Client: I have a nanobody designed against a STAS domain-containing protein from Euryarchaeota.

The target sequence is: MDVEVREQDGAAIVTVEGRIDAASAEGLDEALTGVIGRGTKKVLINLEKAVYMSSSGLRVLLAKFKGLKREEGEMALCAPNADVYKVFTLAGVHEVFPIYMSMDEVFVETSPGRGRTIRFDEAD

The starting nanobody is: QLQLVESGGGLVQAGGSLRLSCTASGSSNVMGWFRQGPGKEREFVAVISWPGDITYYVDSVKGRFTISRDNAKNTLYLQMNSLKSEDTAVYYCAASKLGSHRLGYWGKGTRVTVSS

In silico complex, binder last:
Amino acid sequence: MDVEVREQDGAAIVTVEGRIDAASAEGLDEALTGVIGRGTKKVLINLEKAVYMSSSGLRVLLAKFKGLKREEGEMALCAPNADVYKVFTLAGVHEVFPIYMSMDEVFVETSPGRGRTIRFDEAD
Amino acid sequence: QLQLVESGGGLVQAGGSLRLSCTASGSSNVMGWFRQGPGKEREFVAVISWPGDITYYVDSVKGRFTISRDNAKNTLYLQMNSLKSEDTAVYYCAASKLGSHRLGYWGKGTRVTVSS
Repeated sequence: MDVEVREQDGAAIVTVEGRIDAASAEGLDEALTGVIGRGTKKVLINLEKAVYMSSSGLRVLLAKFKGLKREEGEMALCAPNADVYKVFTLAGVHEVFPIYMSMDEVFVETSPGRGRTIRFDEAD
Repeated sequence: QLQLVESGGGLVQAGGSLRLSCTASGSSNVMGWFRQGPGKEREFVAVISWPGDITYYVDSVKGRFTISRDNAKNTLYLQMNSLKSEDTAVYYCAASKLGSHRLGYWGKGTRVTVSS
């Protein structure tokens, strides 16, 4: 499992590639701890290249989500494959996390020449 | 606030077809179908994006079921073909509000019974 972090517009895009299993969930936890520790309050998990998600990976995501919500931050999941999405639905993640079905849904153009920004879900 | 009403359930012979509908009281972003069989937990069946270009299916229904939406009518559909006894369940519509990607709204369900 590989993790890449990019900072953009006050948000972090955490791209995960491969299998998020019990052995690799710690690496995901460390990456997210680092991002949040730098004061980043808006985190997007890019799952385009993730092929598997374990219960250990879900526990990491849930813990970080709760921590961010207490700090008025936000976490969203993006572009899972159908198998990963099924795992999310078994754990109720689809009712708790915003889950974008493509990375294209995340970015909005604010004005010509300004580039694109990350849009997070509106508050309840 | 968003209300979802399913219809189209009923009794059908194995090998037959049914079309389920779910009318939403307003515009929705993500919509989907879930089902709960006798003695089982609710399971994911299919989900569809706005405006409808991305669909996910659980493996057991792939090739037999088709999810679609009519955005002008705020209506979600599930075309169920080649029905099997294991498809017997209460089918629930789920949706997110516009601006949200959480499936936070649920209908009361419509019952599908597949007889052998």

How does it sit on the target?

Consultant: All the structures and outcomes here are predicted by computation, and none is measured. Numbering runs sequentially along each chain, without an antibody scheme.

The binder's framework residues Phe34 and Phe44 rest on a helical patch comprising the target's Tyr85, Lys86, Thr89 and His94. In and around CDR2, the second binding loop, Val47, Ser49, Ile54 and Tyr56 gather at the target's Met101. CDR3 runs along the target from His94 to Tyr100 and reaches its Asp121 and Glu122.

Client: What happens with Thr55Trp and His101Lys in the binder?

Consultant: The modelled interface deteriorates sharply, leaving no reliable pose. Binder Thr55 only grazes the target's Met101, but His101 in CDR3 lies against the target's Pro98, Ile99 and Tyr100 and hydrogen bonds to Asp121. A flexible lysine may be a poor substitute for that ring, although the bulky tryptophan could also be responsible.

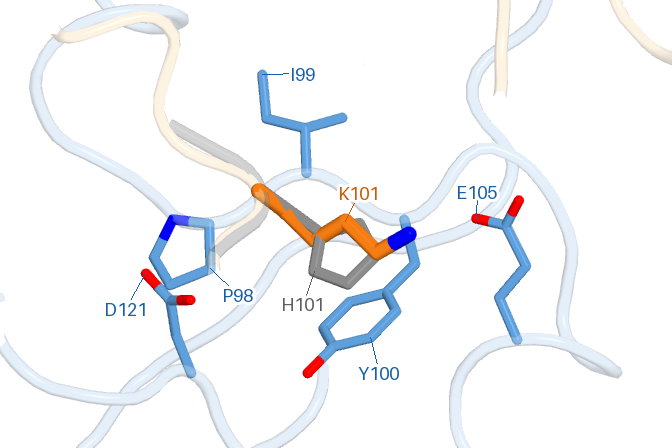
His101Lys is shown with the old side chain gray, the new one orange, and target residues including Pro98, Tyr100 and Asp121 blue. Each close-up shows one of several predicted models, with close polar atoms joined by dashes; the text goes by what most predictions agree on, which may be fewer bonds.

Client: How about Val30Asn with Leu103Gly?

Consultant: The modelled interface is far worse, and the binder cannot be placed with confidence. Val30 in CDR1 hardly meets the target, whereas Leu103 in CDR3 packs against the target's His94 and shares a backbone hydrogen bond with it. Glycine removes the side chain and may loosen the loop, making it the likelier cause.

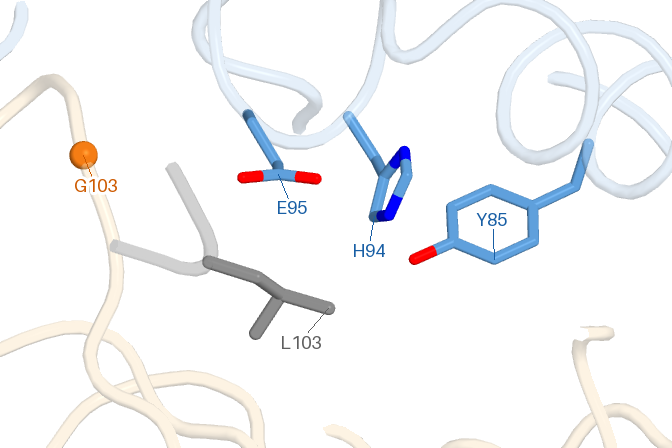
Leu103Gly is overlaid on the baseline pose beside target Tyr85, His94 and Glu95.

Client: And Tyr56Phe with Leu103Met?

Consultant: This pair brings a large deterioration, with no dependable pose. Binder Tyr56 touches the target's Pro80, Ala82, Tyr85 and Met101, and hydrogen bonds to the Pro80 backbone. Phenylalanine lacks the hydroxyl for that bond, while methionine gives up leucine's branched shape beside target His94. Either change could matter.

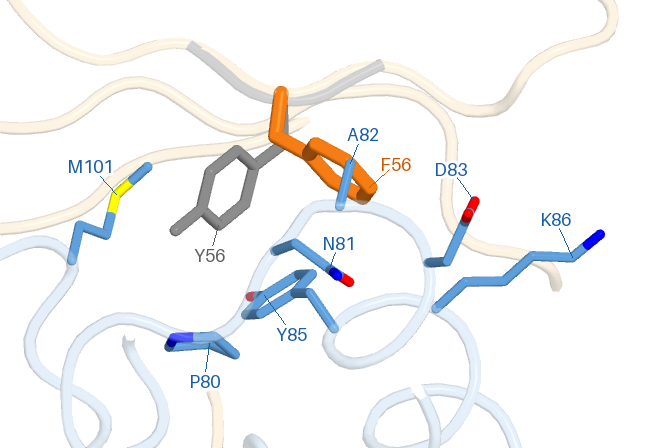
Tyr56Phe is overlaid on the baseline pose among target Pro80, Ala82, Tyr85 and Met101.

Client: What do His101Leu and Leu103Tyr do together?

Consultant: They make the modelled interface much worse, and its geometry becomes uncertain. Leucine lacks histidine's polar ring near target Asp121, and tyrosine brings extra bulk toward target His94. This variant cannot separate the two effects.

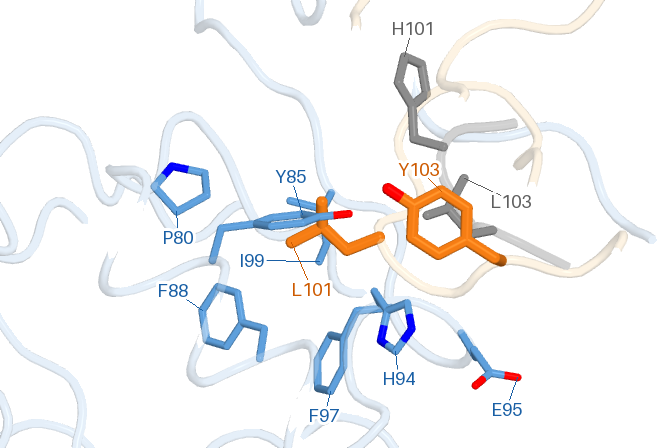
His101Leu and Leu103Tyr are overlaid on the baseline pose near target His94, Phe97 and Ile99.

Client: What about Leu103Tyr alone?

Consultant: That is enough for the modelled interface to deteriorate severely, with no convincing pose. I infer that the space beside target His94 suits leucine but cannot take a large ring without disturbing the backbone hydrogen bond.

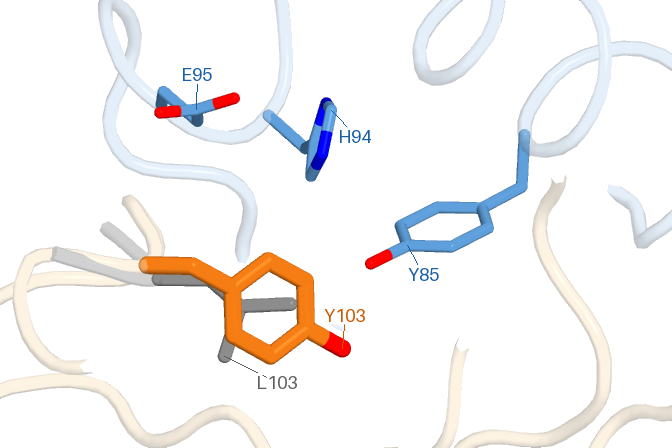
Leu103Tyr is overlaid on the baseline pose with target Tyr85, His94 and Glu95.

Client: How does Val47Trp with Ser100Asn fare?

Consultant: Far worse than the baseline, and the model finds no trustworthy placement. Binder Val47 fits against the target's Tyr85 and Met101, where tryptophan probably needs too much room. Asparagine might also alter the hydrogen bond from binder Ser100 to target Asp121.

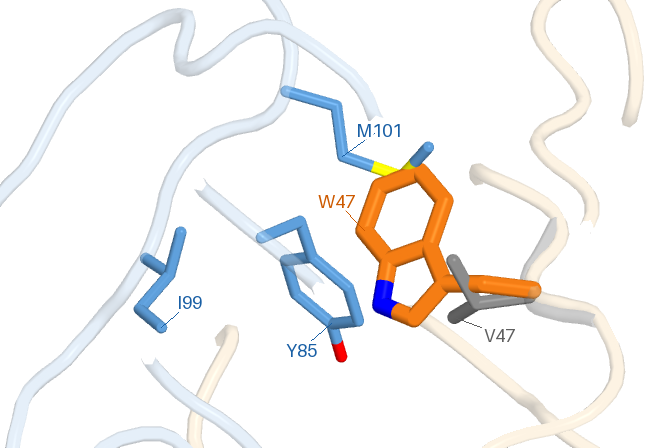
Val47Trp is overlaid on the baseline pose beside target Tyr85, Ile99 and Met101.

Client: What does Arg102His do?

Consultant: The modelled interface deteriorates greatly, and the pose is no longer reliable. Arg102 in CDR3 lies along the target's Glu95, Val96 and Phe97. Histidine's short, rigid, polar side chain may be unable to reproduce the packing of arginine's flexible hydrocarbon stem.

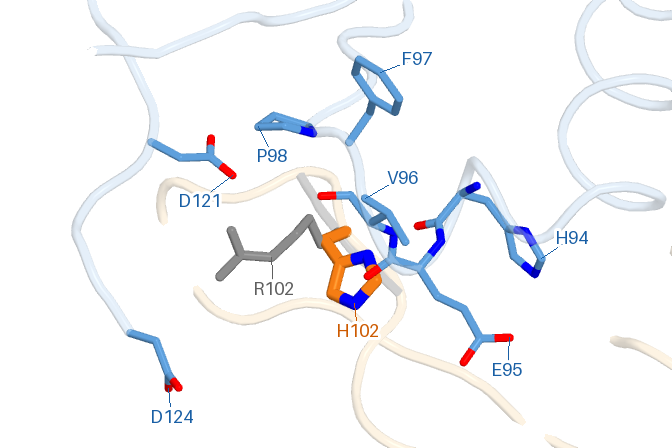
Arg102His is overlaid on the baseline pose near target Glu95, Val96 and Phe97.

Client: And Pro51Lys with Ile54Met?

Consultant: The modelled interface improves, so this variant becomes the baseline. Both mutations are in CDR2. Position 51 makes no lasting target contact before or after. Met54 packs against target Met101 as isoleucine did, while binder Ser49 loses its packing there. Methionine may adapt better to that surface, or removing proline may relax the loop, but the contacts do not settle it.

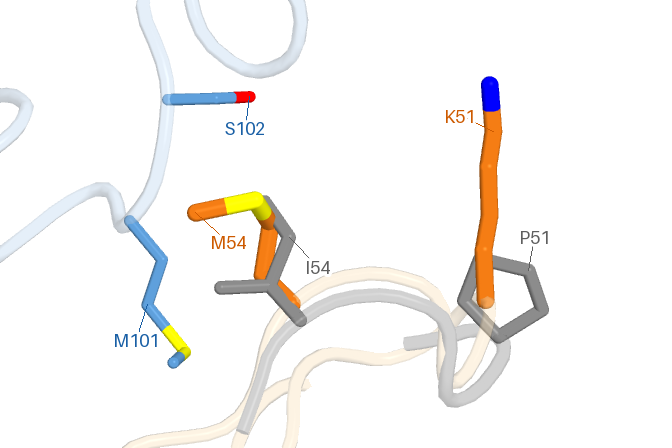
Ile54Met and Pro51Lys appear with target Met101 and Ser102.

Client: On that baseline, what about Ser100Asp?

Consultant: The modelled interface is about as good as before, and the baseline stays. Serine's hydrogen bond to target Asp121 disappears, and aspartate finds no steady partner, perhaps because the like charges repel. That bond therefore looks dispensable.

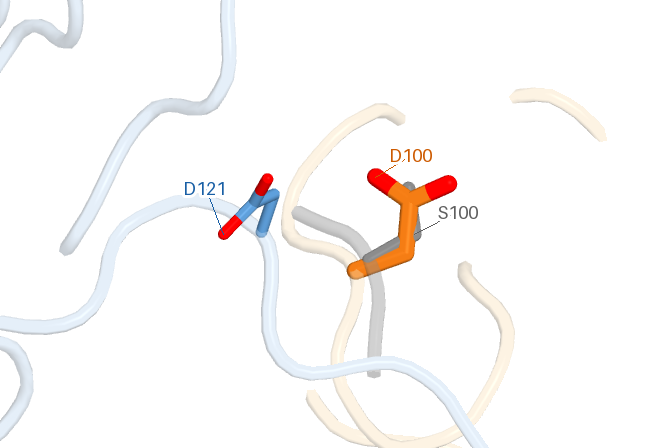
Ser100Asp appears with target Asp121.

Client: What comes of Val47Gln and Leu103Lys?

Consultant: A steep deterioration, with no credible pose. Binder Val47 packs against target Tyr85 and Met101, and binder Leu103 against target His94. Putting an amide and a charge at these sites probably costs favorable interactions with water without offering good partners in return.

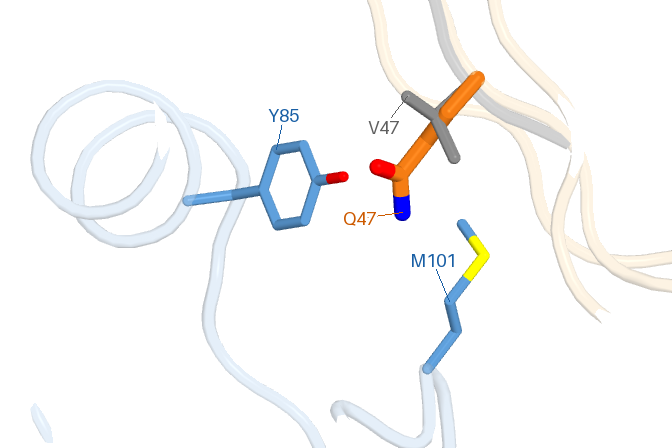
Val47Gln is overlaid on the baseline pose beside target Tyr85 and Met101.

Client: How about Ser49Asn?

Consultant: The modelled interface improves greatly, and the mutation joins the baseline. Serine at this CDR2 position only brushes the target's Met101 and Glu105. Asparagine packs against Glu105 and hydrogen bonds to it. Its longer side chain carries an amide that can donate to a carboxylate, which plausibly explains the gain from this single change.

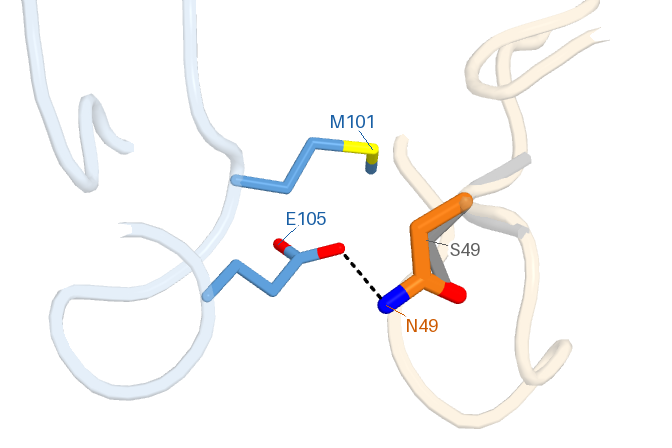
Ser49Asn appears with target Met101 and Glu105.

Client: What about Val47Trp with Gly99Asn?

Consultant: Here the modelled interface deteriorates heavily, leaving the binder's placement unresolved. Tryptophan again may crowd the target's Tyr85 and Met101. Gly99 in CDR3 shares a backbone hydrogen bond with target Glu122, and adding a side chain could distort that stretch. Neither mutation is isolated.

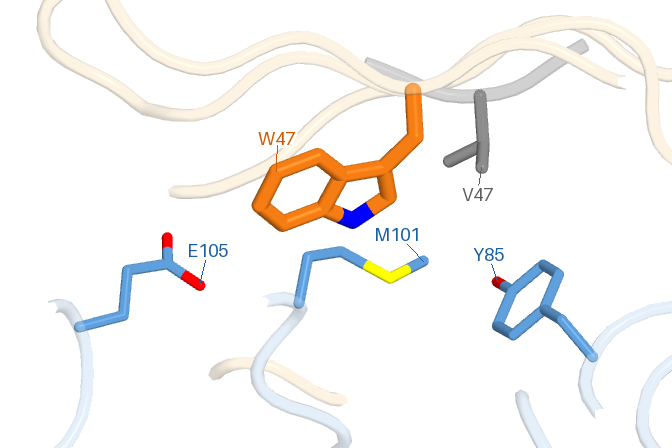
Val47Trp appears with target Tyr85, Met101 and Glu105.

Client: And Lys51Phe with Gly99Leu?

Consultant: This variant falls far below the baseline and has no dependable pose. Binder Lys51 has no stable target contact to lose, so suspicion leans toward Gly99Leu. Glycine may permit a bend or close approach to target Glu122 that leucine cannot, though phenylalanine could also disturb CDR2.

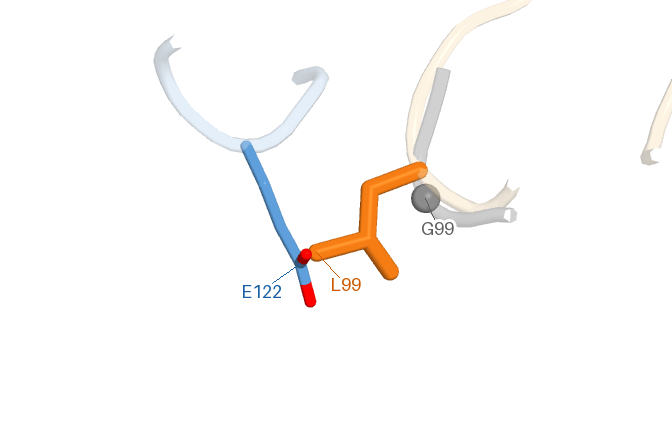
Gly99Leu is overlaid on the baseline pose near target Glu122.

Client: What happens with Ser100Asn and Arg102Asn?

Consultant: The modelled interface holds roughly level, so neither is carried forward. Binder Asn100 trades serine's hydrogen bond to target Asp121 for packing there and a bond to the target's Glu122 backbone. Binder Asn102 loses arginine's contact with target Phe97 and its salt bridge to Asp124, but still touches Glu95 and Val96 and bonds to the Glu95 backbone.

Elsewhere, binder Gly99 loses its backbone bond, while binder His101 and Trp106 gain packing against target Ile99 and His94, respectively. The gains and losses seem to cancel.

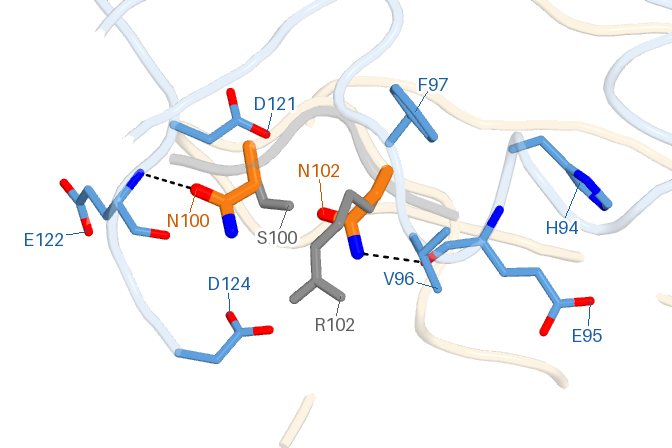
Arg102Asn and Ser100Asn appear with target Glu95, Val96, Asp121, Glu122 and Asp124.

Client: How does Ser28Ala with Arg102Ile fare?

Consultant: The modelled interface improves, and both enter the baseline. Position 28 in CDR1 has no persistent target contact either way. Binder Ile102 gives up arginine's salt bridge but keeps the packing against target Glu95, Val96 and Phe97 and adds Pro98. Binder Trp106 gains contact with target His94, while binder Ser100 loses its hydrogen bond and Asn49 keeps only its hydrogen bond to target Glu105.

A branched hydrocarbon probably suits this largely nonpolar stretch, though alanine may contribute indirectly.

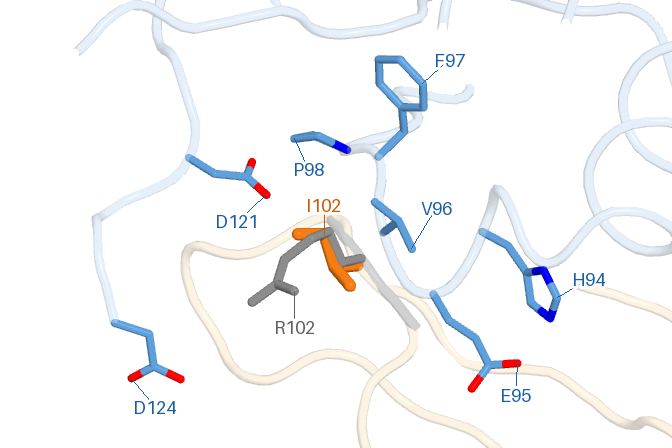
Arg102Ile appears with target Glu95, Val96, Phe97, Pro98 and Asp124.

Client: What do Met54Asp and His101Ile do?

Consultant: They cause a major deterioration, with no reliable pose. Aspartate puts a charge where methionine meets the target's nonpolar Met101. Isoleucine removes the ring lying against target Pro98, Ile99, Tyr100 and Asp121, and its side chain cannot hydrogen bond. Both are plausible causes.

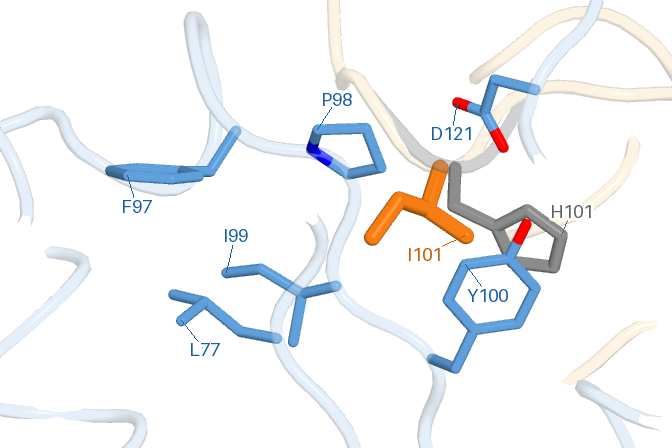
His101Ile is overlaid on the baseline pose among target Pro98, Ile99, Tyr100 and Asp121.

Client: And Asn49Pro with Gly99Asp?

Consultant: The modelled interface deteriorates badly, and no placement is convincing. Proline removes the amide that bonds to target Glu105 and constrains the CDR2 backbone. Aspartate replaces glycine beside the target's acidic Glu122, where it may add both strain and repulsion.

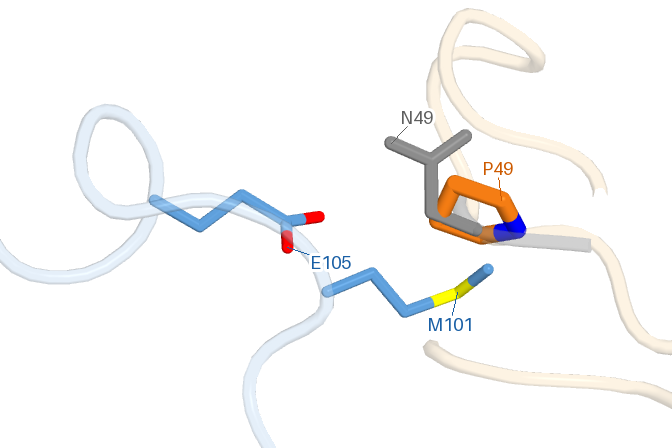
Asn49Pro is overlaid on the baseline pose near target Met101 and Glu105.

Client: Which design comes out best overall?

Consultant: The one carrying Ser28Ala, Ser49Asn, Pro51Lys, Ile54Met and Arg102Ile. Its interface is confidently predicted and ranks far above that of the start.

Its sequence is: QLQLVESGGGLVQAGGSLRLSCTASGSANVMGWFRQGPGKEREFVAVINWKGDMTYYVDSVKGRFTISRDNAKNTLYLQMNSLKSEDTAVYYCAASKLGSHILGYWGKGTRVTVSS

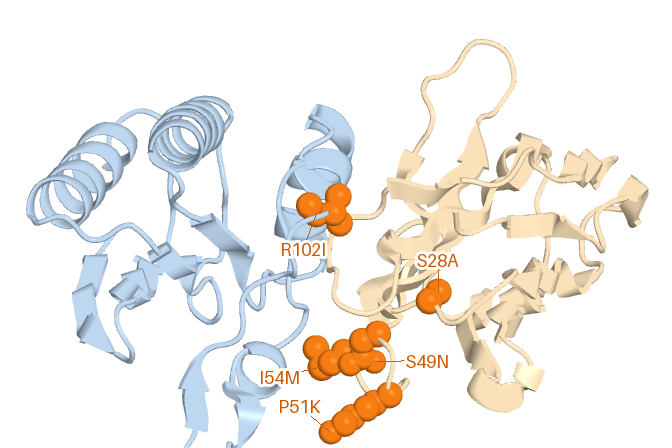
The final complex has the target in pale blue and the binder in pale orange, with side chains that differ from the start as orange spheres.

Client: So what does this target want from a binder?

Consultant: The predictions favor a design that covers the target's helical patch with the binder's aromatic Phe34, Phe44, Tyr56 and Trp106. Around target Met101, they favor compact Val47 and nonpolar Met54 on the binder, with Asn49 donating a hydrogen bond to target Glu105, the clearest single gain.

In CDR3, they favor Gly99, His101 and Leu103, whose backbones pair with the target's Glu122, Ile99 and His94, respectively. Binder position 100 tolerates other small polar residues. Position 102 does best with isoleucine and accepts asparagine, each seen alongside another mutation, so a positive charge there appears unnecessary.

The firmest things to avoid in the binder are histidine at 102 and tyrosine at 103. Paired mutations also argue, less directly, against bulky or polar residues at 47, a charge at 54, losing the Tyr56 hydroxyl, and replacing Gly99 or His101.